Student: The target is a monooxygenase from unclassified Betaproteobacteria: MVVVQVLWPQPPQTPDQARAIAERSAPRFRGKPGLLSKHYLRERETGMGGGMYVWESRVAAEAHYNAEWRARMTAENGHEPQVRYFDVPLVVDNTRETVS

The starting minibinder is: GKVPYEEMKNEPPEGGYLLQVFTDEEGYVLVVGLKFETDEQIEEFIKELRKILKENPDLTLKEVKEMMKKLVKEFNEKKGFKIKAQFMFMDDQ

This is the structural model for those sequences.
């Protein structure tokens, strides 16, 4: 299990606009192989945003955030994405009442 | 395929701002943020944008981006606007 945080500068958006925009993209992430969950992120004070992704494996995550992806997203969005990988030694899930 | 167009209301955090959102049939999203000097400039720009989109209902998201870049350039060069555009695709995020 690995968590990946992806951030870059976002066009200014109200909270309601940000939710509406996220909802339009959400179907692409439903049932995505290797992706366990996605949290859409906005960093209010900087205007940075993107996602926090929970992947079942580092191999699946790295296959997604490869060099070609970085180059394409940089070219399309005009900013290099900030990508950080976090190993996950333990999960406490109070919604499911589990520790794994 | 055919690109569904949805125009969100212009509700900027600051005046002089226009947010445009385009979604295709596959759920890819293009967000375009446009900063203008005045609300009057927004009204002039959006009238022309709406006309182009009505006349060209089948643009892809990439074609929409290129059309928007061209439209911004034309307004800046020919009408002396100082429009700043920011584009964000949400396809792999």
């Amino acid at each position: 299990m690995v968590v990946v945080q992806v951030l870059w500068p976002q066009p200014p958006q109200t909270p309601d606009q940000a939710r509406a925009i996220a909802e339009r993209s959400a179907p692409r992430f439903r049932g995505k192989p290797g992706l366990l969950s996605k949290h859409y992120l906005r960093e209010r004070e900087t205007g940075m945003g993107g996602g926090m992704y929970v992947w079942e494996s580092r191999v699946a995550a790295e296959a997604h955030y490869n060099a070609e992806w970085r180059a394409r997203m940089t070219a399309e969005n005009g900013h290099e994405p900030q990508v950080r990988y976090f190993d996950v030694p333990l999960v406490v899930d109070n919604t499911r009442e589990t520790v794994s | 395929g055919k690109v569904p167009y949805e125009e969100m209301k212009n509700e900027p955090p600051e005046g002089g701002y226009l947010l445009q959102v385009f979604t295709d049939e596959e759920g890819y999203v293009l967000v375009v943020g446009l900063k203008f000097e005045t609300d009057e400039q927004i009204e002039e720009f959006i009238k022309e944008l709406r006309k182009i989109l009505k006349e060209n209902p089948d643009l892809t998201l990439k074609e929409v981006k290129e059309m928007m870049k061209k439209l911004v350039k034309e307004f800046n060069e020919k009408k002396g606007f100082k429009i700043k555009a920011q584009f964000m695709f949400m396809d792999d995020q």

All structures and binding outcomes here are computed, not measured.

Does putting glutamate in place of the binder's Tyr17, leucine in place of Ile42 and lysine in place of Phe87 impair binding?

Tutor: Yes, predicted binding is severely impaired. Tyr17 originally rests on target Pro12, while the other two contribute little contact. Trading rings for charges may cost packing, but the mutant cannot be placed reliably.

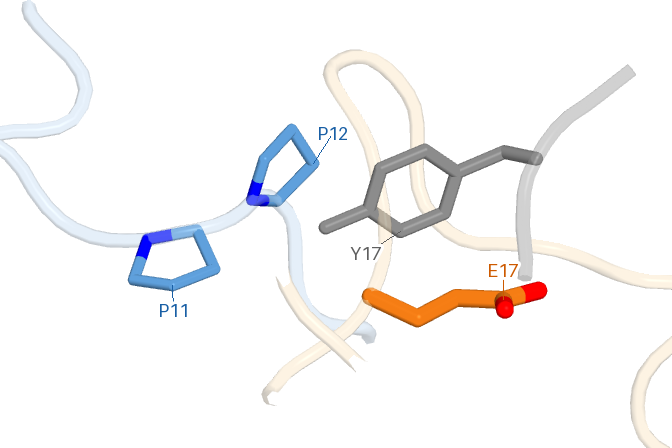
Glutamate (orange) in place of Tyr17 (gray), overlaid on the earlier pose beside target Pro11 and Pro12 (blue). Dashes in these pictures mark polar contacts in a single prediction; the text follows the consensus of the predictions, so the two can differ.

Student: Does the binder stick better with isoleucine in place of Leu19, tyrosine in place of Phe89, glutamine in place of Asp91 and glycine in place of Gln93?

Tutor: No, modelled binding worsens. Neutral glutamine cannot keep Asp91's salt bridge to target Arg72, though without a dependable pose, any of the edits could be responsible.

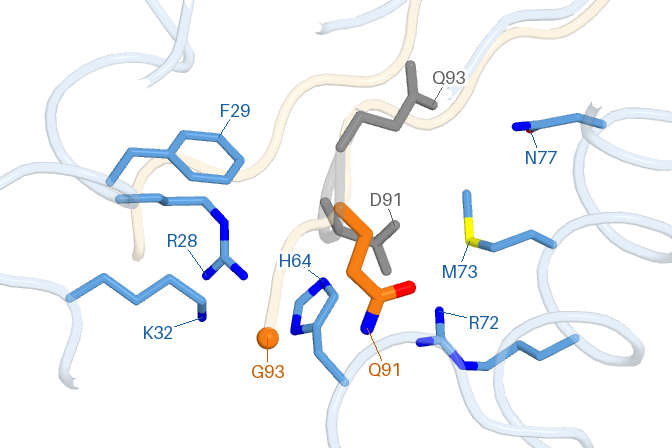
Glycine in place of Gln93 and glutamine in place of Asp91, overlaid on the earlier pose near target His64 and Arg72.

Student: Tag this mutant better, worse or tie: serine in place of Glu11, alanine in place of Tyr17, histidine in place of Val29 and phenylalanine in place of Val31.

Tutor: Far worse, by prediction. In the incumbent, the best design so far, Val29 meets target Arg24 and Ser25, and Val31 meets target Pro11 and Ile21. Rings may crowd these sites, but the new pose is uncertain.

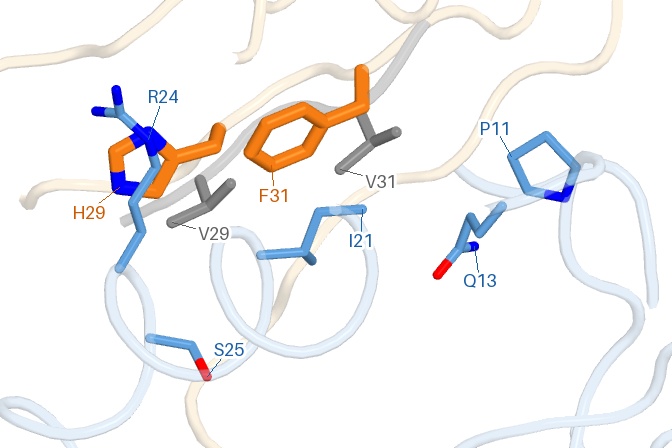
Phenylalanine in place of Val31 and histidine in place of Val29, near target Ile21 and Arg24.

Student: With phenylalanine in place of Met88, is affinity lost or gained?

Tutor: Predicted affinity is gained. The ring keeps methionine's contacts with target Trp8, Gln10 and Pro11 and also reaches Asn77, probably filling that site better. Although Val21 loses contact with target Arg24, this becomes the incumbent.

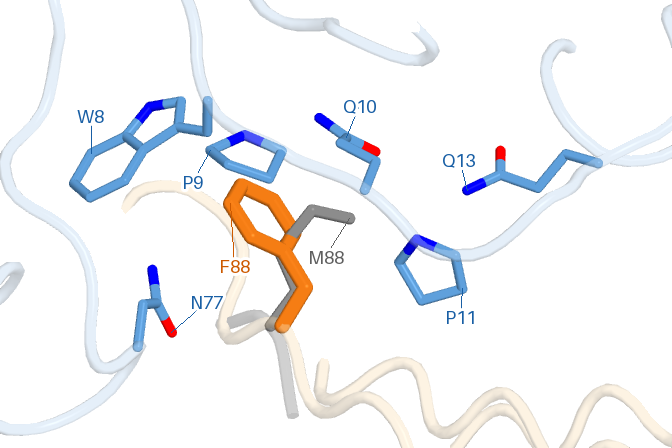
Phenylalanine in place of Met88, near target Trp8, Pro11 and Asn77.

Student: Indicate whether isoleucine in place of Val21, lysine in place of Glu26 and arginine in place of Tyr28 raise, lower or preserve binding.

Tutor: They raise predicted binding, and all carry forward. Binder position 21 still touches target Ile21, and position 26 keeps its backbone hydrogen bond to target Arg28. The new arginine sits near that same positive residue, losing tyrosine's hydrogen bond. Gains elsewhere, including Met90 against target Tyr40, may compensate.

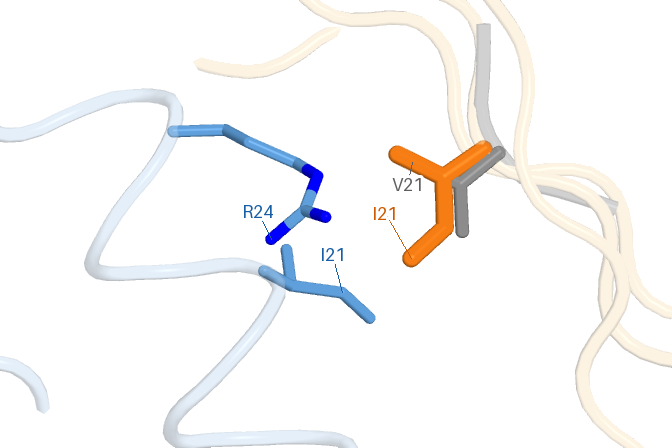
Isoleucine in place of Val21, near target Ile21 and Arg24.

Student: Do lysine in place of Gln86, tyrosine in place of Phe88 and glycine in place of Asp91 impair binding?

Tutor: Yes, computed binding falls sharply. The binder shifts, position 86 lets go of target Gln10 and Pro11, and ring 88 leaves target Trp8. Glycine loses Asp91's hydrogen bonds to target Tyr53, His64 and Trp69.

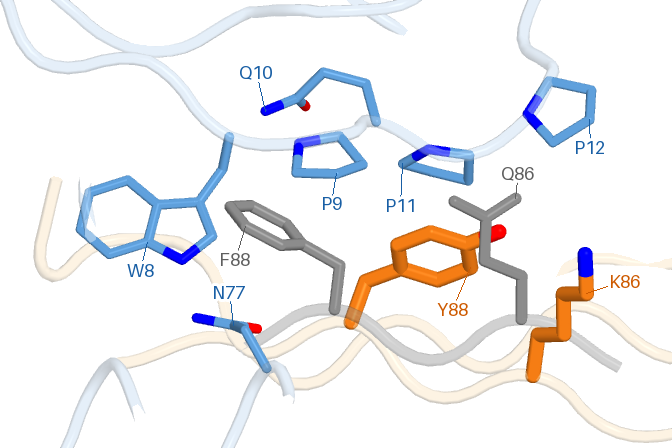
Tyrosine in place of Phe88 and lysine in place of Gln86, near target Trp8 and Gln10.

Student: Does asparagine in place of Asp92 make the binder stick better?

Tutor: No, predicted binding worsens. Losing the salt bridge to target Arg72 and contact with target Met73 apparently outweighs any relief of repulsion from target Glu76.

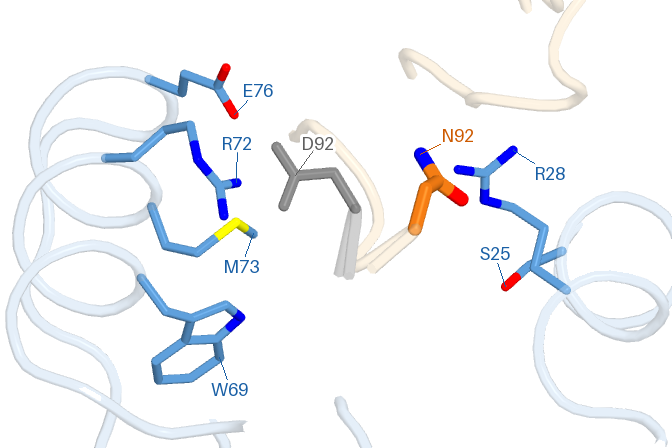
Asparagine in place of Asp92, near target Arg72, Met73 and Glu76.

Student: Better, worse or tie: aspartate in place of binder Arg28, asparagine in place of Lys65 and tryptophan in place of Phe89?

Tutor: Much worse in the prediction, with no trustworthy pose. Aspartate might suit target Arg28, but Lys65 and Phe89 both engage target Glu76, where shorter reach or extra bulk could hurt.

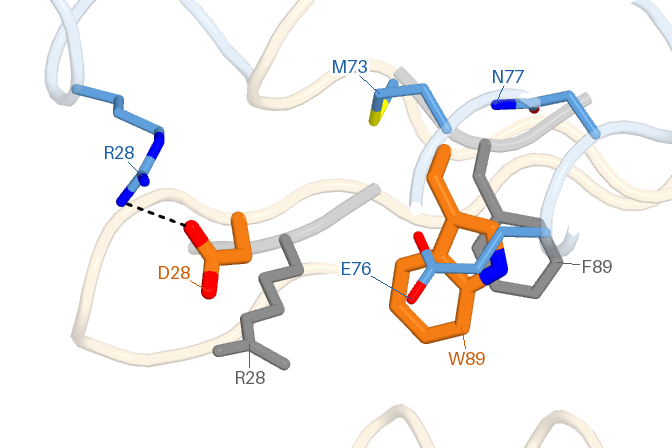
Tryptophan in place of Phe89 and aspartate in place of binder Arg28, with target Arg28 and Glu76.

Student: Does methionine in place of Leu49 lose or gain affinity?

Tutor: Neither, as modelled. Neither side chain makes lasting target contact from this helix position, and the incumbent stays.

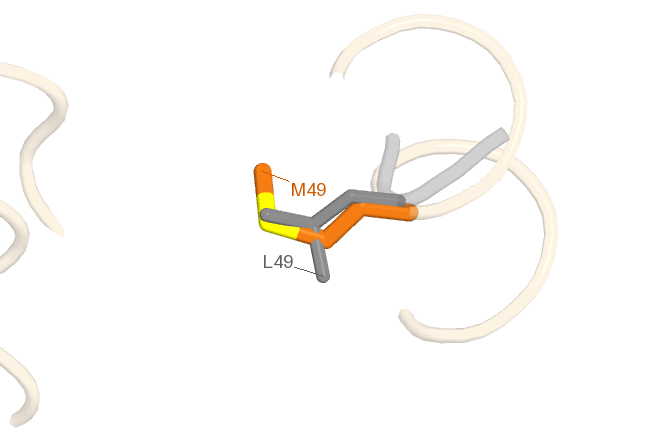
Methionine in place of Leu49, with no target residue nearby.

Student: Is binding raised, lowered or preserved by lysine in place of Gln86, tyrosine in place of Phe88, leucine in place of Met90 and phenylalanine in place of Gln93?

Tutor: Predicted binding is greatly lowered. Phenylalanine's side chain cannot replace Gln93's hydrogen bonds to target His64 and Arg72, but the pose is unresolved and the other edits may share the blame.

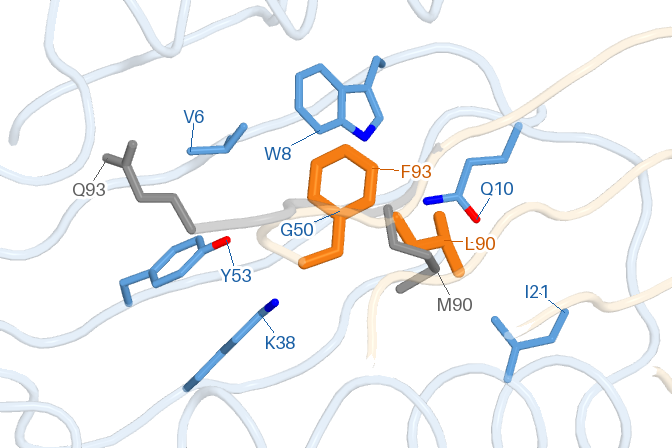
Phenylalanine in place of Gln93 and leucine in place of Met90, overlaid on the earlier pose near target Trp8 and Ile21.

Student: Do tyrosine in place of Asn10, phenylalanine in place of Tyr17, leucine in place of Phe87 and tyrosine in place of Phe88 impair binding?

Tutor: Yes, modelled binding suffers. Position 10 trades its hydrogen bond to target Gln17 for packing. Tyr88 hydrogen-bonds to target Gln10 but again leaves Trp8, suggesting the hydroxyl fits poorly, though no mutant isolates it.

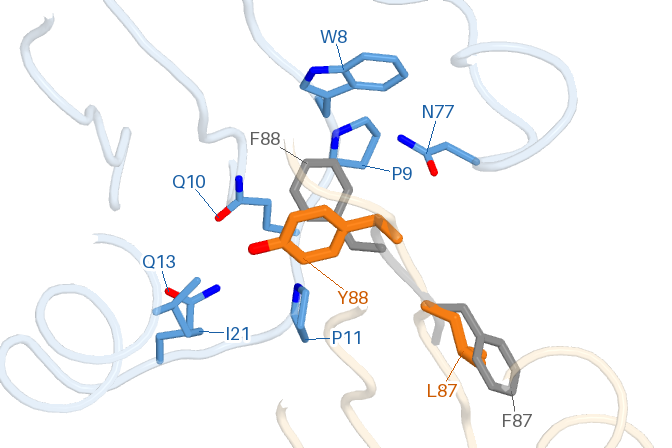
Tyrosine in place of Phe88 and leucine in place of Phe87, near target Trp8 and Gln10.

Student: Does tyrosine in place of Phe87 make the binder stick better?

Tutor: No, predicted binding stays roughly level. Either ring only grazes target Asn77, so Phe87 stays.

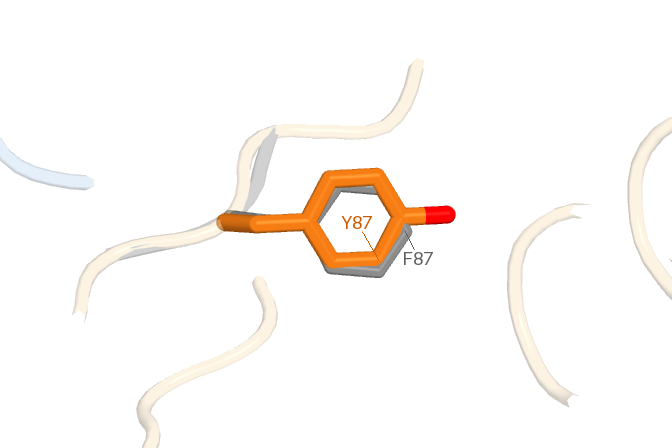
Tyrosine in place of Phe87, with no target residue close enough to draw.

Student: Better, worse or tie: isoleucine in place of Val3, glutamate in place of Pro4, tyrosine in place of Gln20 and asparagine in place of Asp92?

Tutor: Better, by prediction, making this the incumbent. Asn92 again loses the bridge to target Arg72, so the other edits presumably compensate. Of those, only Glu4 even brushes the target. The benefit may be indirect: Leu19 now reaches target Ile21, and binder Ile21 reaches target Ala20.

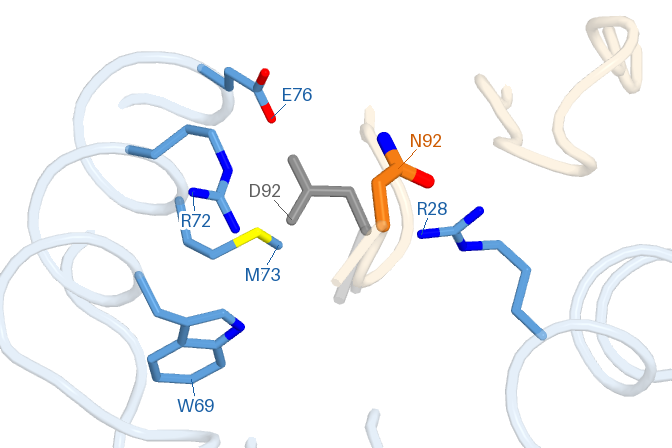
Asparagine in place of Asp92, near target Arg28 and Arg72.

Student: Is affinity lost or gained with aspartate in place of Thr23, isoleucine in place of Val31 and glutamine in place of Phe88?

Tutor: Computed affinity drops. Asp23 gains a salt bridge to target Arg24 and Ile31 keeps valine's partners, but Gln88 loses packing against target Gln10 and Pro11, making the missing ring a plausible cause.

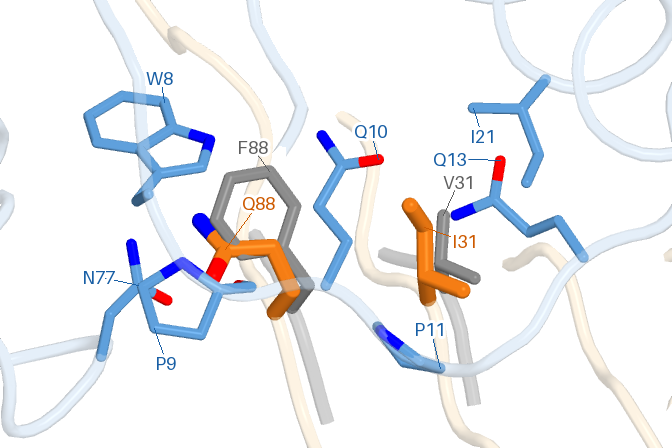
Glutamine in place of Phe88 and isoleucine in place of Val31, near target Trp8 and Pro11.

Student: Does lysine in place of Glu14 raise, lower or preserve binding?

Tutor: It lowers predicted binding. Neither loop residue steadily touches the target, so contacts don't explain this.

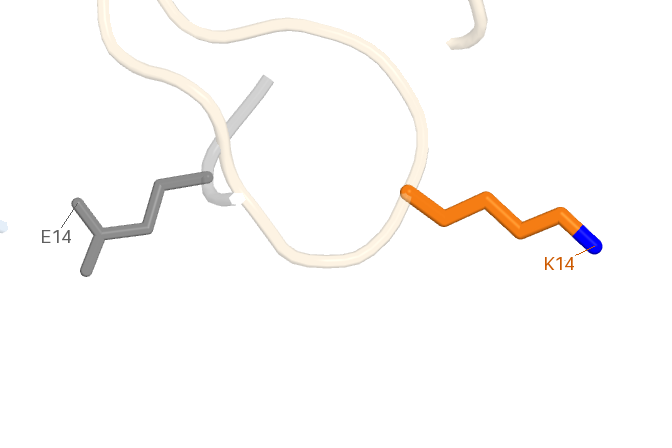
Lysine in place of Glu14, with the old binder overlaid on the new pose and no target residue nearby.

Student: Do isoleucine in place of Leu19, isoleucine in place of Val31 and leucine in place of Met90 impair binding?

Tutor: Yes, predicted binding drops steeply. Position 19 exchanges target Ile21 for Gln13, while the other two keep their partners. The binder's tail also loses contacts with target Phe29 and His64. Shape seems to matter even among similar hydrophobic residues.

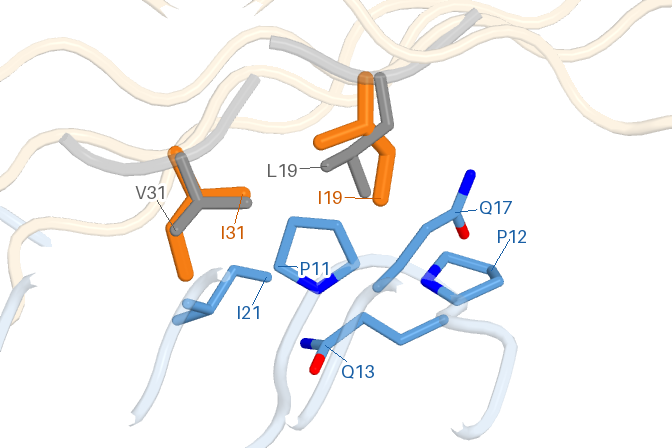
Isoleucine in place of both Leu19 and Val31, near target Gln13, Gln17 and Ile21.

Student: Which design is best overall?

Tutor: The incumbent carrying Ile3, Glu4, Tyr20, Ile21, Lys26, Arg28, Phe88 and Asn92, predicted to bind far better than the start: GKIEYEEMKNEPPEGGYLLYIFTDEKGRVLVVGLKFETDEQIEEFIKELRKILKENPDLTLKEVKEMMKKLVKEFNEKKGFKIKAQFFFMDNQ

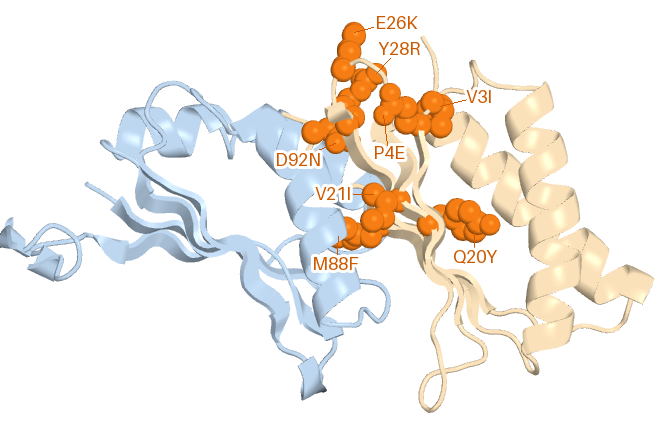
The final complex, with the target pale blue, the binder pale orange and changed side chains as orange spheres.

Student: What does this target want from a binder?

Tutor: The predictions favor a closely fitted hydrophobic sheet. Phenylalanine at 88, against target Trp8, Gln10, Pro11 and Asn77, has the clearest support. Binder Leu19, Ile21, Val31 and Met90 cover target Ile21, while Tyr17 rests on target Pro12 and Phe89 on target Glu76.

Around these, they favor polar partners: Glu6 for target Arg24, Lys65 for target Glu76, and Asp91 and Gln93 for target His64 and Trp69. Aspartate beats asparagine at 92 when compared alone.

They disfavor lysine at 14 and, on evidence from combined edits only, tyrosine or glutamine at 88, rings at 29 and 31, isoleucine at 19, and removing the tail's polar side chains.